Student: The target is an SprT family zinc-dependent metalloprotease from Nitrospirota, possibly just one domain of it: MTGPSPGLPSVERLQALWRELNGRYFRDALPPVEVIWSRRLTASAGLFVSRVGPRAKTQRGTDTRPEHRMIRLSLPLLQQLSERSQYVEQETLSTLAHEMIHQWQFDVLKRRPNHGPDFLRKMTEMNRGGFLGVTIYHSLGKEAQAFAKYVWQCQRCGRAYERQKRTIRPSHHRCGTCYGALREVLADGKSHRSNVQSVRTENRAPRQTIQMKLDF

The starting design is a 91-residue minibinder: MSEEERIKKELFEAFYDEWLRMYEEFKSIRDVVYGPDLRERFRALREAVERKIRELIEFYKQAPPSLRFGVYSLIKQYKALLEEIREAEEQ

Predicted starting complex, target first:
């Protein structure tokens, strides 16, 4: 079967790889999912999406229909990676495996997908063989942009602290400049009105420069 | 134990488990906003991560082909953590 470009597997091959990984690392517990290449996905290398909640039911029990669950792999990002890496097949498989951990969190653990302790433990389990390289870092080239930022402001000196995640807790943290109390404030009002509703990973990679070959 | 199995065990115990420990340490430091101790903790962690990257690059040169991607991917994971630490130091 011919993939969407040189070095990238076909959808049929991706589905076969999904089944192999499900057996090897998830004891075949993951329900069926549609695995596709996405020309539009550019915010991350992959994405697990469900049209129904993890506890949704049909008249026959829990809704496990494959058309209600999707793993999308970014065609543009993995094509770009293939130009910079001799490991494009392994990177593609590792990206698929990453989204399968999110599927596991969602469909088996019945939790919102994230990169918490259960993700990290499964990731290290899968990486132990040395042929997968699952990572929480999915930026492949250009850095993804957050639509919402969290901002805290020092009530004494006015210094602003911006983060991509809500990591500052005013009950535990003080201003680094003047030791003043911090207060969460609204981010830029223009950016704040943008709402996105999807099951997303917290896969926000730092800025990385990848040169030709194995430039570390 | 075969040579490859010994290398896998060393890779997991020396580098994958250590990455997880360093990542969790980074997250715990990131929750703290004030104090001269904060900057020193980030610096110490950054230098420890930098040392691990150098060790991994040397390990990569000797890794059997079957494990080379795993080591390559781990180097990238350490470098990504390094960049997160550097960004936190600048804020």
């Amino acid at each position: 079967m011919t993939g969407p470009s040189p070095g990238l597997p076909s959808v049929e091959r991706l589905q076969a790889l999904w089944r192999e990984l499900n057996g090897r690392y998830f004891r075949d517990a993951l329900p069926p999912v549609e695995v596709i290449w996405s020309r539009r996905l550019t915010a991350s290398a992959g994405l697990f999406v469900s049209r129904v909640g993890p506890r949704a039911k049909t008249q026959r029990g829990t809704d496990t229909r494959p058309e209600h669950r999707m793993i999308r792999l970014s065609l543009p990002l993995l094509q770009q990676l293939s130009e910079r890496s001799q490991y494009v097949e392994q990177e593609t498989l590792s990206t698929l495996a990453h989204e399968m951990i999110h599927q596991w969190q969602f469909d088996v653990l019945k939790r919102r997908p994230n990169h918490g302790p259960d993700f990290l433990r499964k990731m290290t389990e899968m990486n132990r063989g040395g042929f997968l390289g699952v990572t929480i870092y999915h930026s492949l080239g250009k850095e993804a942009q957050a639509f919402a930022k969290y901002v805290w402001q020092c009530q004494r000196c006015g210094r602003a602290y911006e983060r991509q995640k809500r990591t500052i807790r005013p009950s535990h943290h003080r201003c680094g400049t003047c030791y003043g109390a911090l207060r969460e404030v609204l981010a830029d009002g223009k950016s704040h009105r943008s709402n996105v509703q999807s099951v997303r990973t917290e896969n926000r990679a730092p800025r990385q420069t990848i040169q030709m070959k194995l430039d570390f | 134990m075969s040579e490859e199995e010994r290398i896998k065990k060393e890779l997991f115990e020396a580098f994958y488990d250590e990455w997880l420990r360093m990542y969790e340490e980074f997250k715990s430091i990131r929750d703290v906003v004030y104090g001269p101790d904060l900057r020193e903790r980030f610096r110490a962690l950054r230098e420890a991560v930098e040392r691990k990257i150098r060790e991994l690059i040397e390990f990569y040169k000797q890794a059997p082909p079957s494990l080379r991607f795993g080591v390559y991917s781990l180097i990238k994971q350490y470098k990504a953590l390094l960049e997160e630490i550097r960004e936190a130091e600048e804020q």

Where do they meet?

Tutor: The binder's first helix lays F12, Y16, W19, L20 and Y23 against target L120, M123, T124, N127, R128, I136 and Y137. Its third helix, including F69, runs past target Y87, Q90 and E91 and along the loop from L132 to Y137. All structures and binding effects here are computed, not measured.

Student: Would F69→L disrupt binding?

Tutor: Yes, predicted binding weakens. The binder's phenyl ring packs against target Y87, Q90, E91, L132 and G133, whereas leucine keeps only Y87 and the binder shifts. Leucine is still hydrophobic, so the loss probably reflects size and shape. The starting sequence remains the working design.

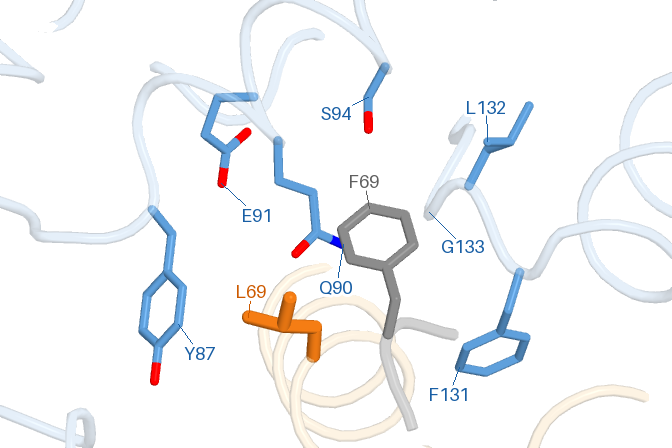
F69→L near target Y87, Q90, E91 and L132, with the old side chain gray, the new one orange and target residues blue. Each close-up shows one of several predicted models, with close polar atoms joined by dashes; the text counts only contacts that most of the models share.

Student: What happens with R30→T?

Tutor: Predicted binding stays put. Neither side chain makes lasting contact with the target from this spot on the first helix, so the mutation is left behind.

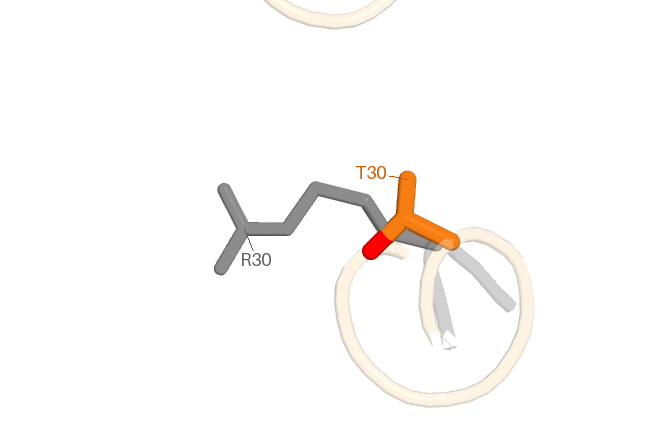
R30→T, with no target residue close enough to draw.

Student: Briefly: K76→R and binding?

Tutor: No predicted effect, so lysine stays. The binder moves, but either positive side chain forms a salt bridge from the third helix to target E91.

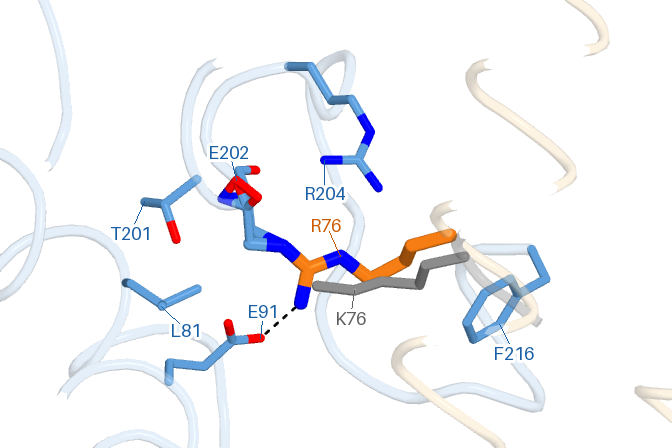
K76→R with target E91 among the surrounding residues.

Student: Is binding preserved with W19→R + L67→I?

Tutor: No, it is predicted to fall, and both are dropped. Binder W19 covers target M123, I136 and Y137, while arginine only grazes M123. I67, on the third helix, picks up target G130. Putting a charge on a hydrophobic patch is the likelier cause, though neither mutation is seen alone.

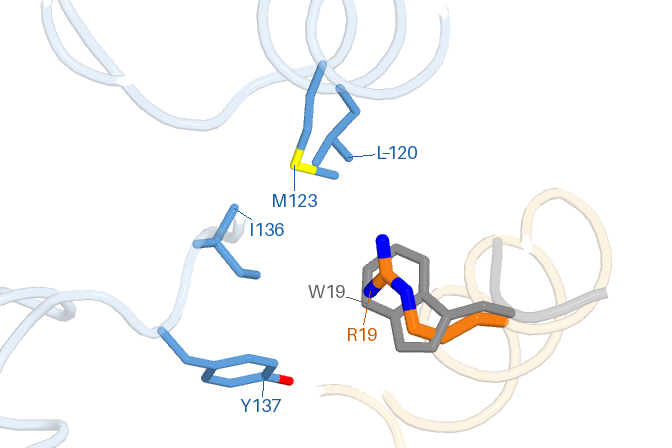
W19→R beside target L120, M123, I136 and Y137.

Student: Does Q91→Y bind more tightly than the working design?

Tutor: No, about as tightly in the model. The binder's last residue goes from having no stable partner to resting on target Y161, I168 and H173. These contacts lie outside the main site and bring no clear gain, so glutamine stays.

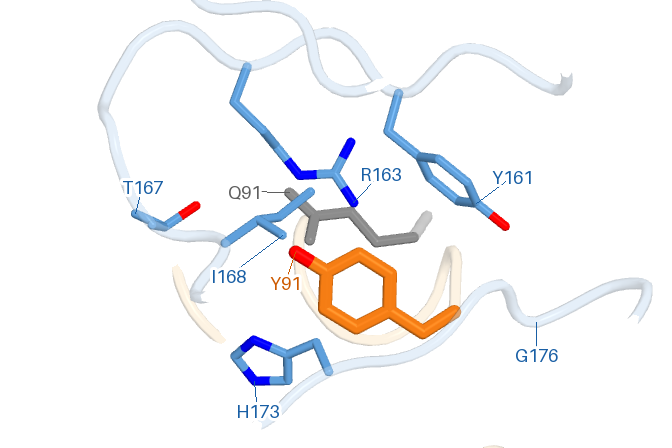
Q91→Y near target Y161, I168 and H173.

Student: Would Y72→V disrupt binding?

Tutor: No, predicted binding looks undisturbed. Valine gives up the third helix's Y72 contact with target Y87, and binder Y60 loses its hydrogen bond to that residue too. Both seem dispensable here, but the working design is unchanged.

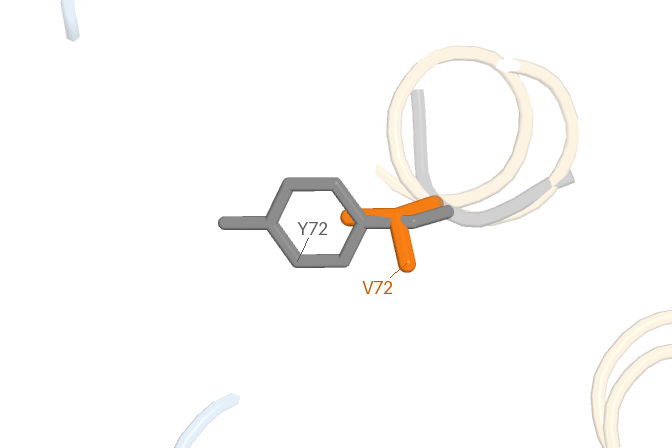
Y72→V, with no target residue near enough to show.

Student: Suppose we introduce F12→L + L81→G?

Tutor: Predicted binding holds level, and neither is kept. Leucine loses the packing of binder F12 on target T124 and R128 and just brushes G130, while binder E13 moves against R128, perhaps compensating. Position 81, on the third helix, only skims target Y137 before and after.

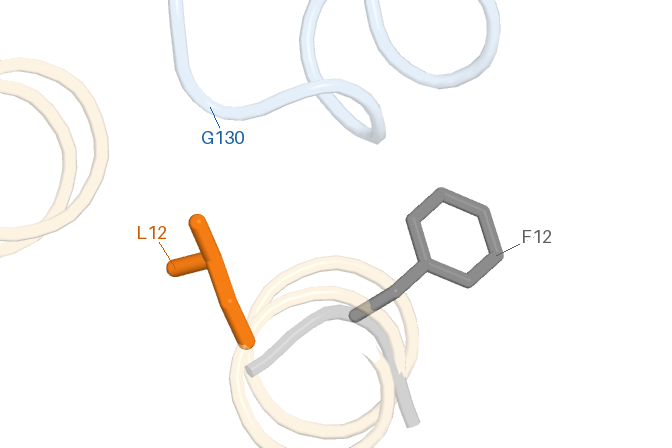
F12→L near target G130.

Student: And L67→E + R68→E?

Tutor: No predicted effect, so neither carries forward. Binder E68 packs against target Y87 and hydrogen-bonds to it, where arginine hardly reached it, and E67 grazes target G130. As the binder shifts, its Q77 trades a hydrogen bond to target T135 for one to the V134 backbone. A new hydrogen bond need not pay, since polar groups give up water to form it.

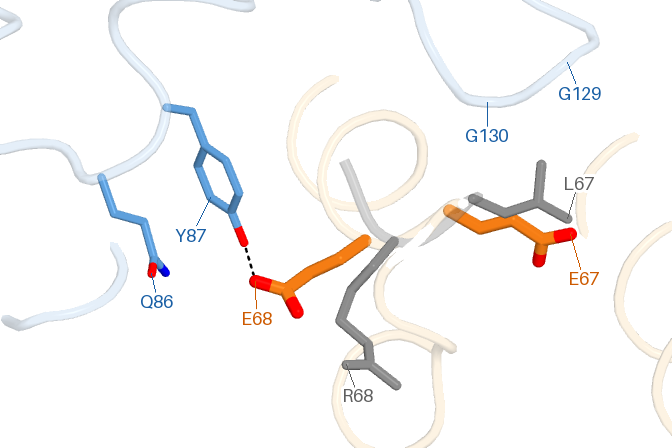
L67→E + R68→E near target Q86, Y87, G129 and G130.

Student: Is binding preserved with F69→R + E84→R?

Tutor: No, the predicted loss is large, and both are discarded. Binder R69 keeps only target Q90, through packing and a backbone hydrogen bond. R84 still lies against target Y137 but lacks the glutamate's hydrogen bond. The binder's W19 and L20 also slip off target Y137 and L120, respectively. Losing the ring at 69 plausibly contributes, given the leucine result, but the blame can't be divided.

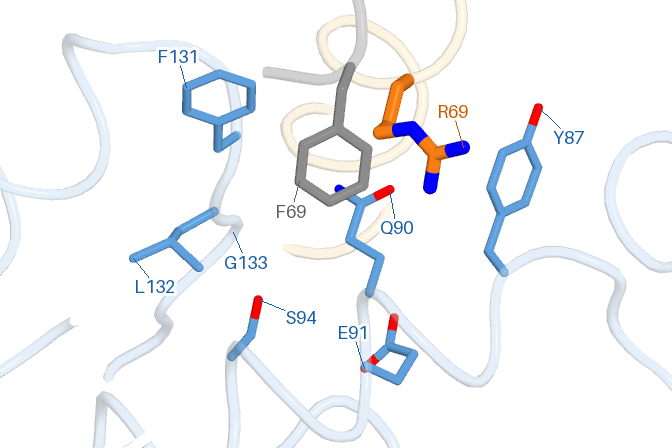
F69→R among target Y87, Q90, E91, L132 and G133.

Student: Does F12→Y + F69→M bind more tightly?

Tutor: No, far less tightly by prediction, so both phenylalanines stay. Binder Y12 keeps target R128 but loses T124. M69 reaches target Y87 and Q90 but loses E91, L132 and G133. A flexible chain seems a poor substitute for a flat ring, although Y12 may share the cost.

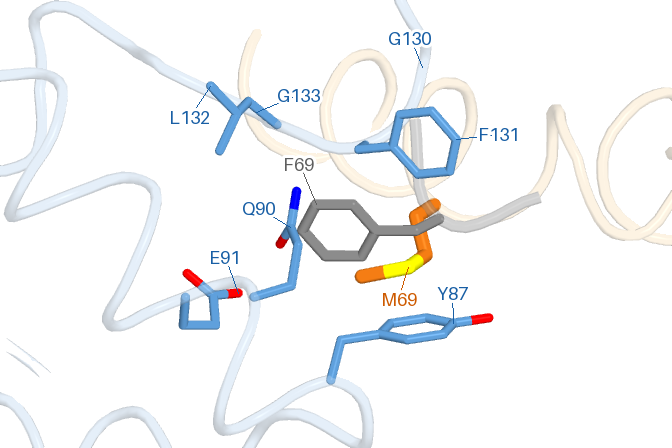
F69→M near target Y87, Q90, E91, L132 and G133.

Student: Would L81→N disrupt binding?

Tutor: No, it looks undisturbed in the prediction. Asparagine skims target Y137 as leucine does, so there is little hydrophobic contact to lose. It isn't adopted.

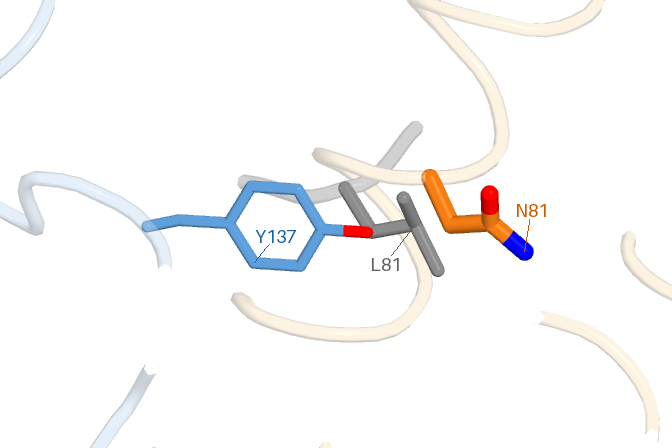
L81→N beside target Y137.

Student: What happens with L81→I?

Tutor: Predicted binding again stays put, and leucine remains. Isoleucine also scarcely reaches target Y137. Binder F12 gains target G130 and binder Q77 bonds to the V134 backbone, without evident benefit.

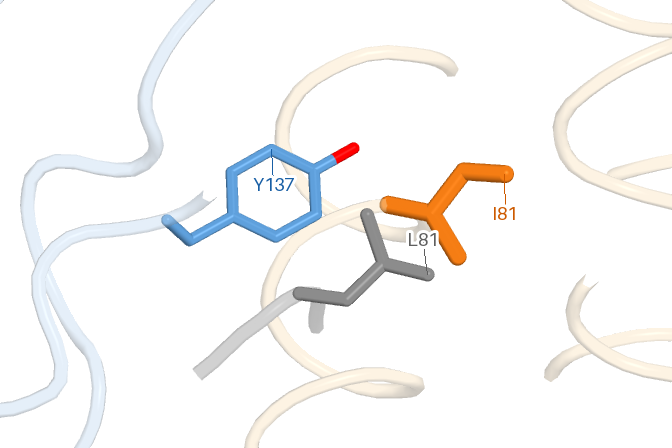
L81→I beside target Y137.

Student: Briefly: S73→A + E87→R?

Tutor: The pair improves predicted binding and becomes the working design. Both sit on the third helix. Binder S73 packed on target G133 and hydrogen-bonded to its backbone, whereas alanine touches it lightly. Binder E87 had no stable partner, and arginine just brushes target P206 and R207. Those contacts don't explain the gain. Alanine's preference for helices or the shifted pose might, but neither mutation can take sole credit.

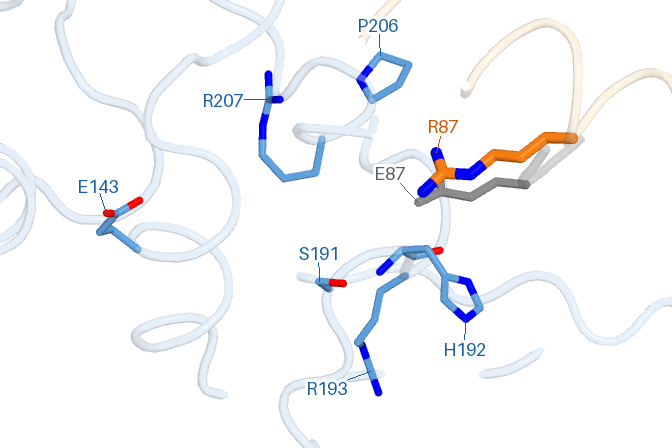
E87→R with target P206 and R207 among its neighbours.

Student: Is binding preserved with F69→Y + R87→E?

Tutor: Yes, essentially preserved in the model, and neither is kept. Tyrosine retains the ring's contacts with target Y87, Q90, E91, L132 and G133. It loses F131, which F69 touches in the working design, and adds hydrogen bonds to E91 and S94. Binder residue 87 loses its faint contacts, and binder Q77 loses its bond to target T135 and its packing on Y137. This suggests that either ring suits position 69. R87 may matter little, unless tyrosine offsets its removal.

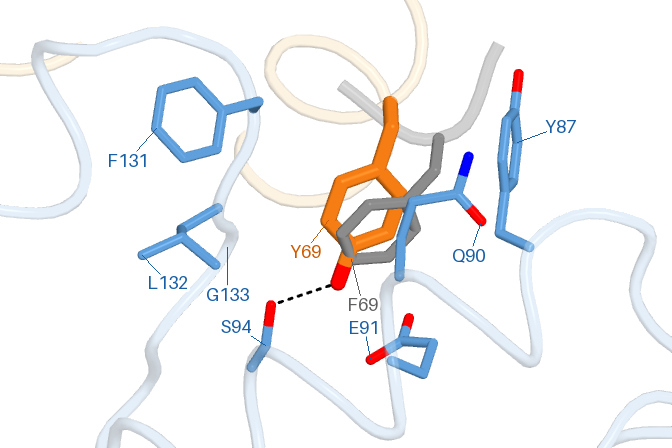
F69→Y among target Y87, Q90, E91, S94 and F131.

Student: Does K76→R bind more tightly on this new background?

Tutor: No, just as tightly by prediction. The salt bridge to target E91 again survives a shift in pose, and lysine stays.

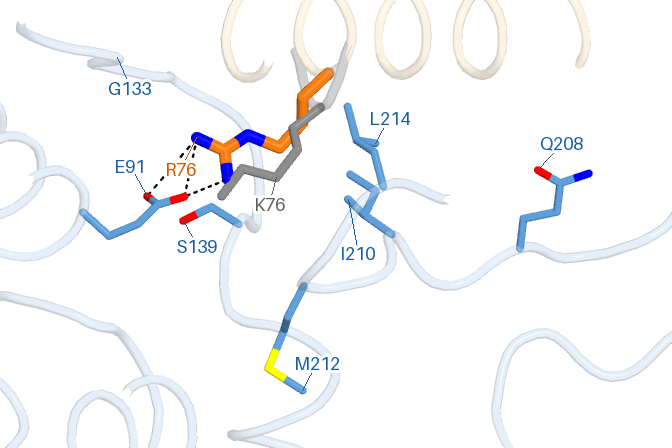
K76→R near target E91, G133 and S139.

Student: Would A80→G disrupt binding?

Tutor: No, it enhances predicted binding and joins the working design. Binder A80 packs on target Y137, which glycine hardly touches. In the shifted pose, binder L67 meets target F131, K76 meets S139, and Q77 exchanges its hydrogen bond to T135 for one to the I136 backbone. Glycine usually destabilizes a helix, but removing the methyl group may let this one settle better against the target's loop.

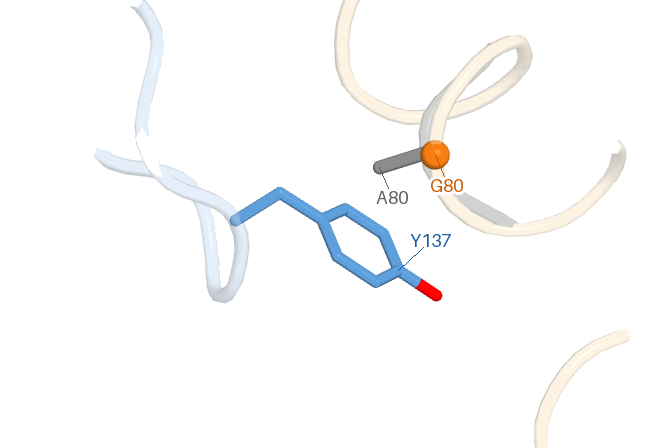
A80→G beside target Y137.

Student: Suppose we introduce Q77→D?

Tutor: Predicted binding stays level, so glutamine remains. Binder Q77 packs on target M123, T135 and Y137 and bonds to the I136 backbone. The shorter aspartate packs on T135 and I136 and bonds to the backbones of I136 and Y137. Elsewhere, binder Y23 gains target Y137, while W19 loses L120 and L81 loses a backbone hydrogen bond to Y137. The changes apparently cancel.

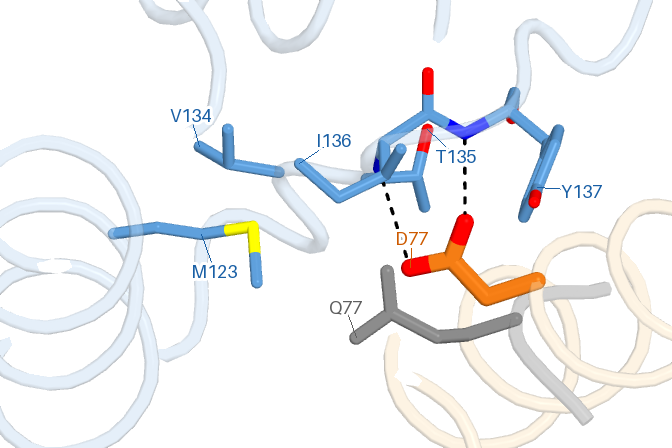
Q77→D near target M123, T135, I136 and Y137.

Student: Which design is best overall?

Tutor: The one carrying S73→A + A80→G + E87→R, predicted to bind far better than the start, with a confidently modelled interface: MSEEERIKKELFEAFYDEWLRMYEEFKSIRDVVYGPDLRERFRALREAVERKIRELIEFYKQAPPSLRFGVYALIKQYKGLLEEIRRAEEQ

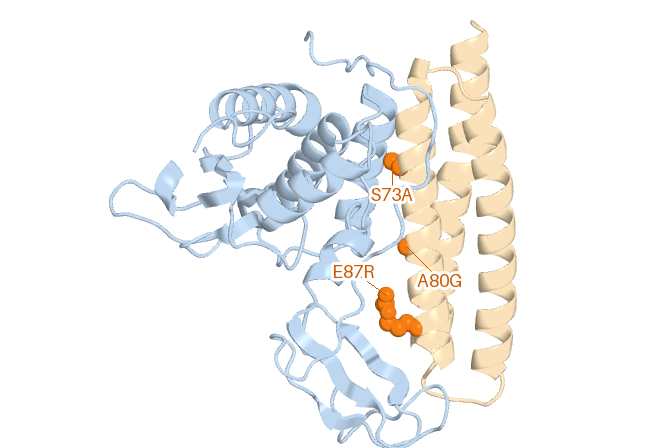
The final complex, with the target pale blue, the binder pale orange and the side chains that differ from the start as orange spheres.

Student: So what does this target want from a binder?

Tutor: The predictions favor an aromatic ring at binder position 69, against target Y87, Q90 and E91. Phenylalanine serves, and tyrosine appears to. They also favor keeping W19, which in the final design joins L20 and Y23 over the hydrophobic patch of target L120, I136 and Y137. Binder F12 and Y16 cover the region around target N127, though leucine at 12 is tolerated alongside G81.

Along the third helix, the favored design has small residues at 73 and 80, facing target G133 and Y137, with the clearest evidence for glycine at 80. Lysine or arginine at 76 pairs with target E91, and glutamine or aspartate at 77 bonds to the loop's backbone. E84 hydrogen-bonds to Y137, though its value is never isolated. Binder positions 30, 72, 81 and 91 tolerate the changes tried.

The predictions argue against leucine at 69 and, less directly, against methionine or arginine there and arginine at 19. Extra contacts at the rim bring little predicted gain, so the fit of the two helices against the main site appears to matter more.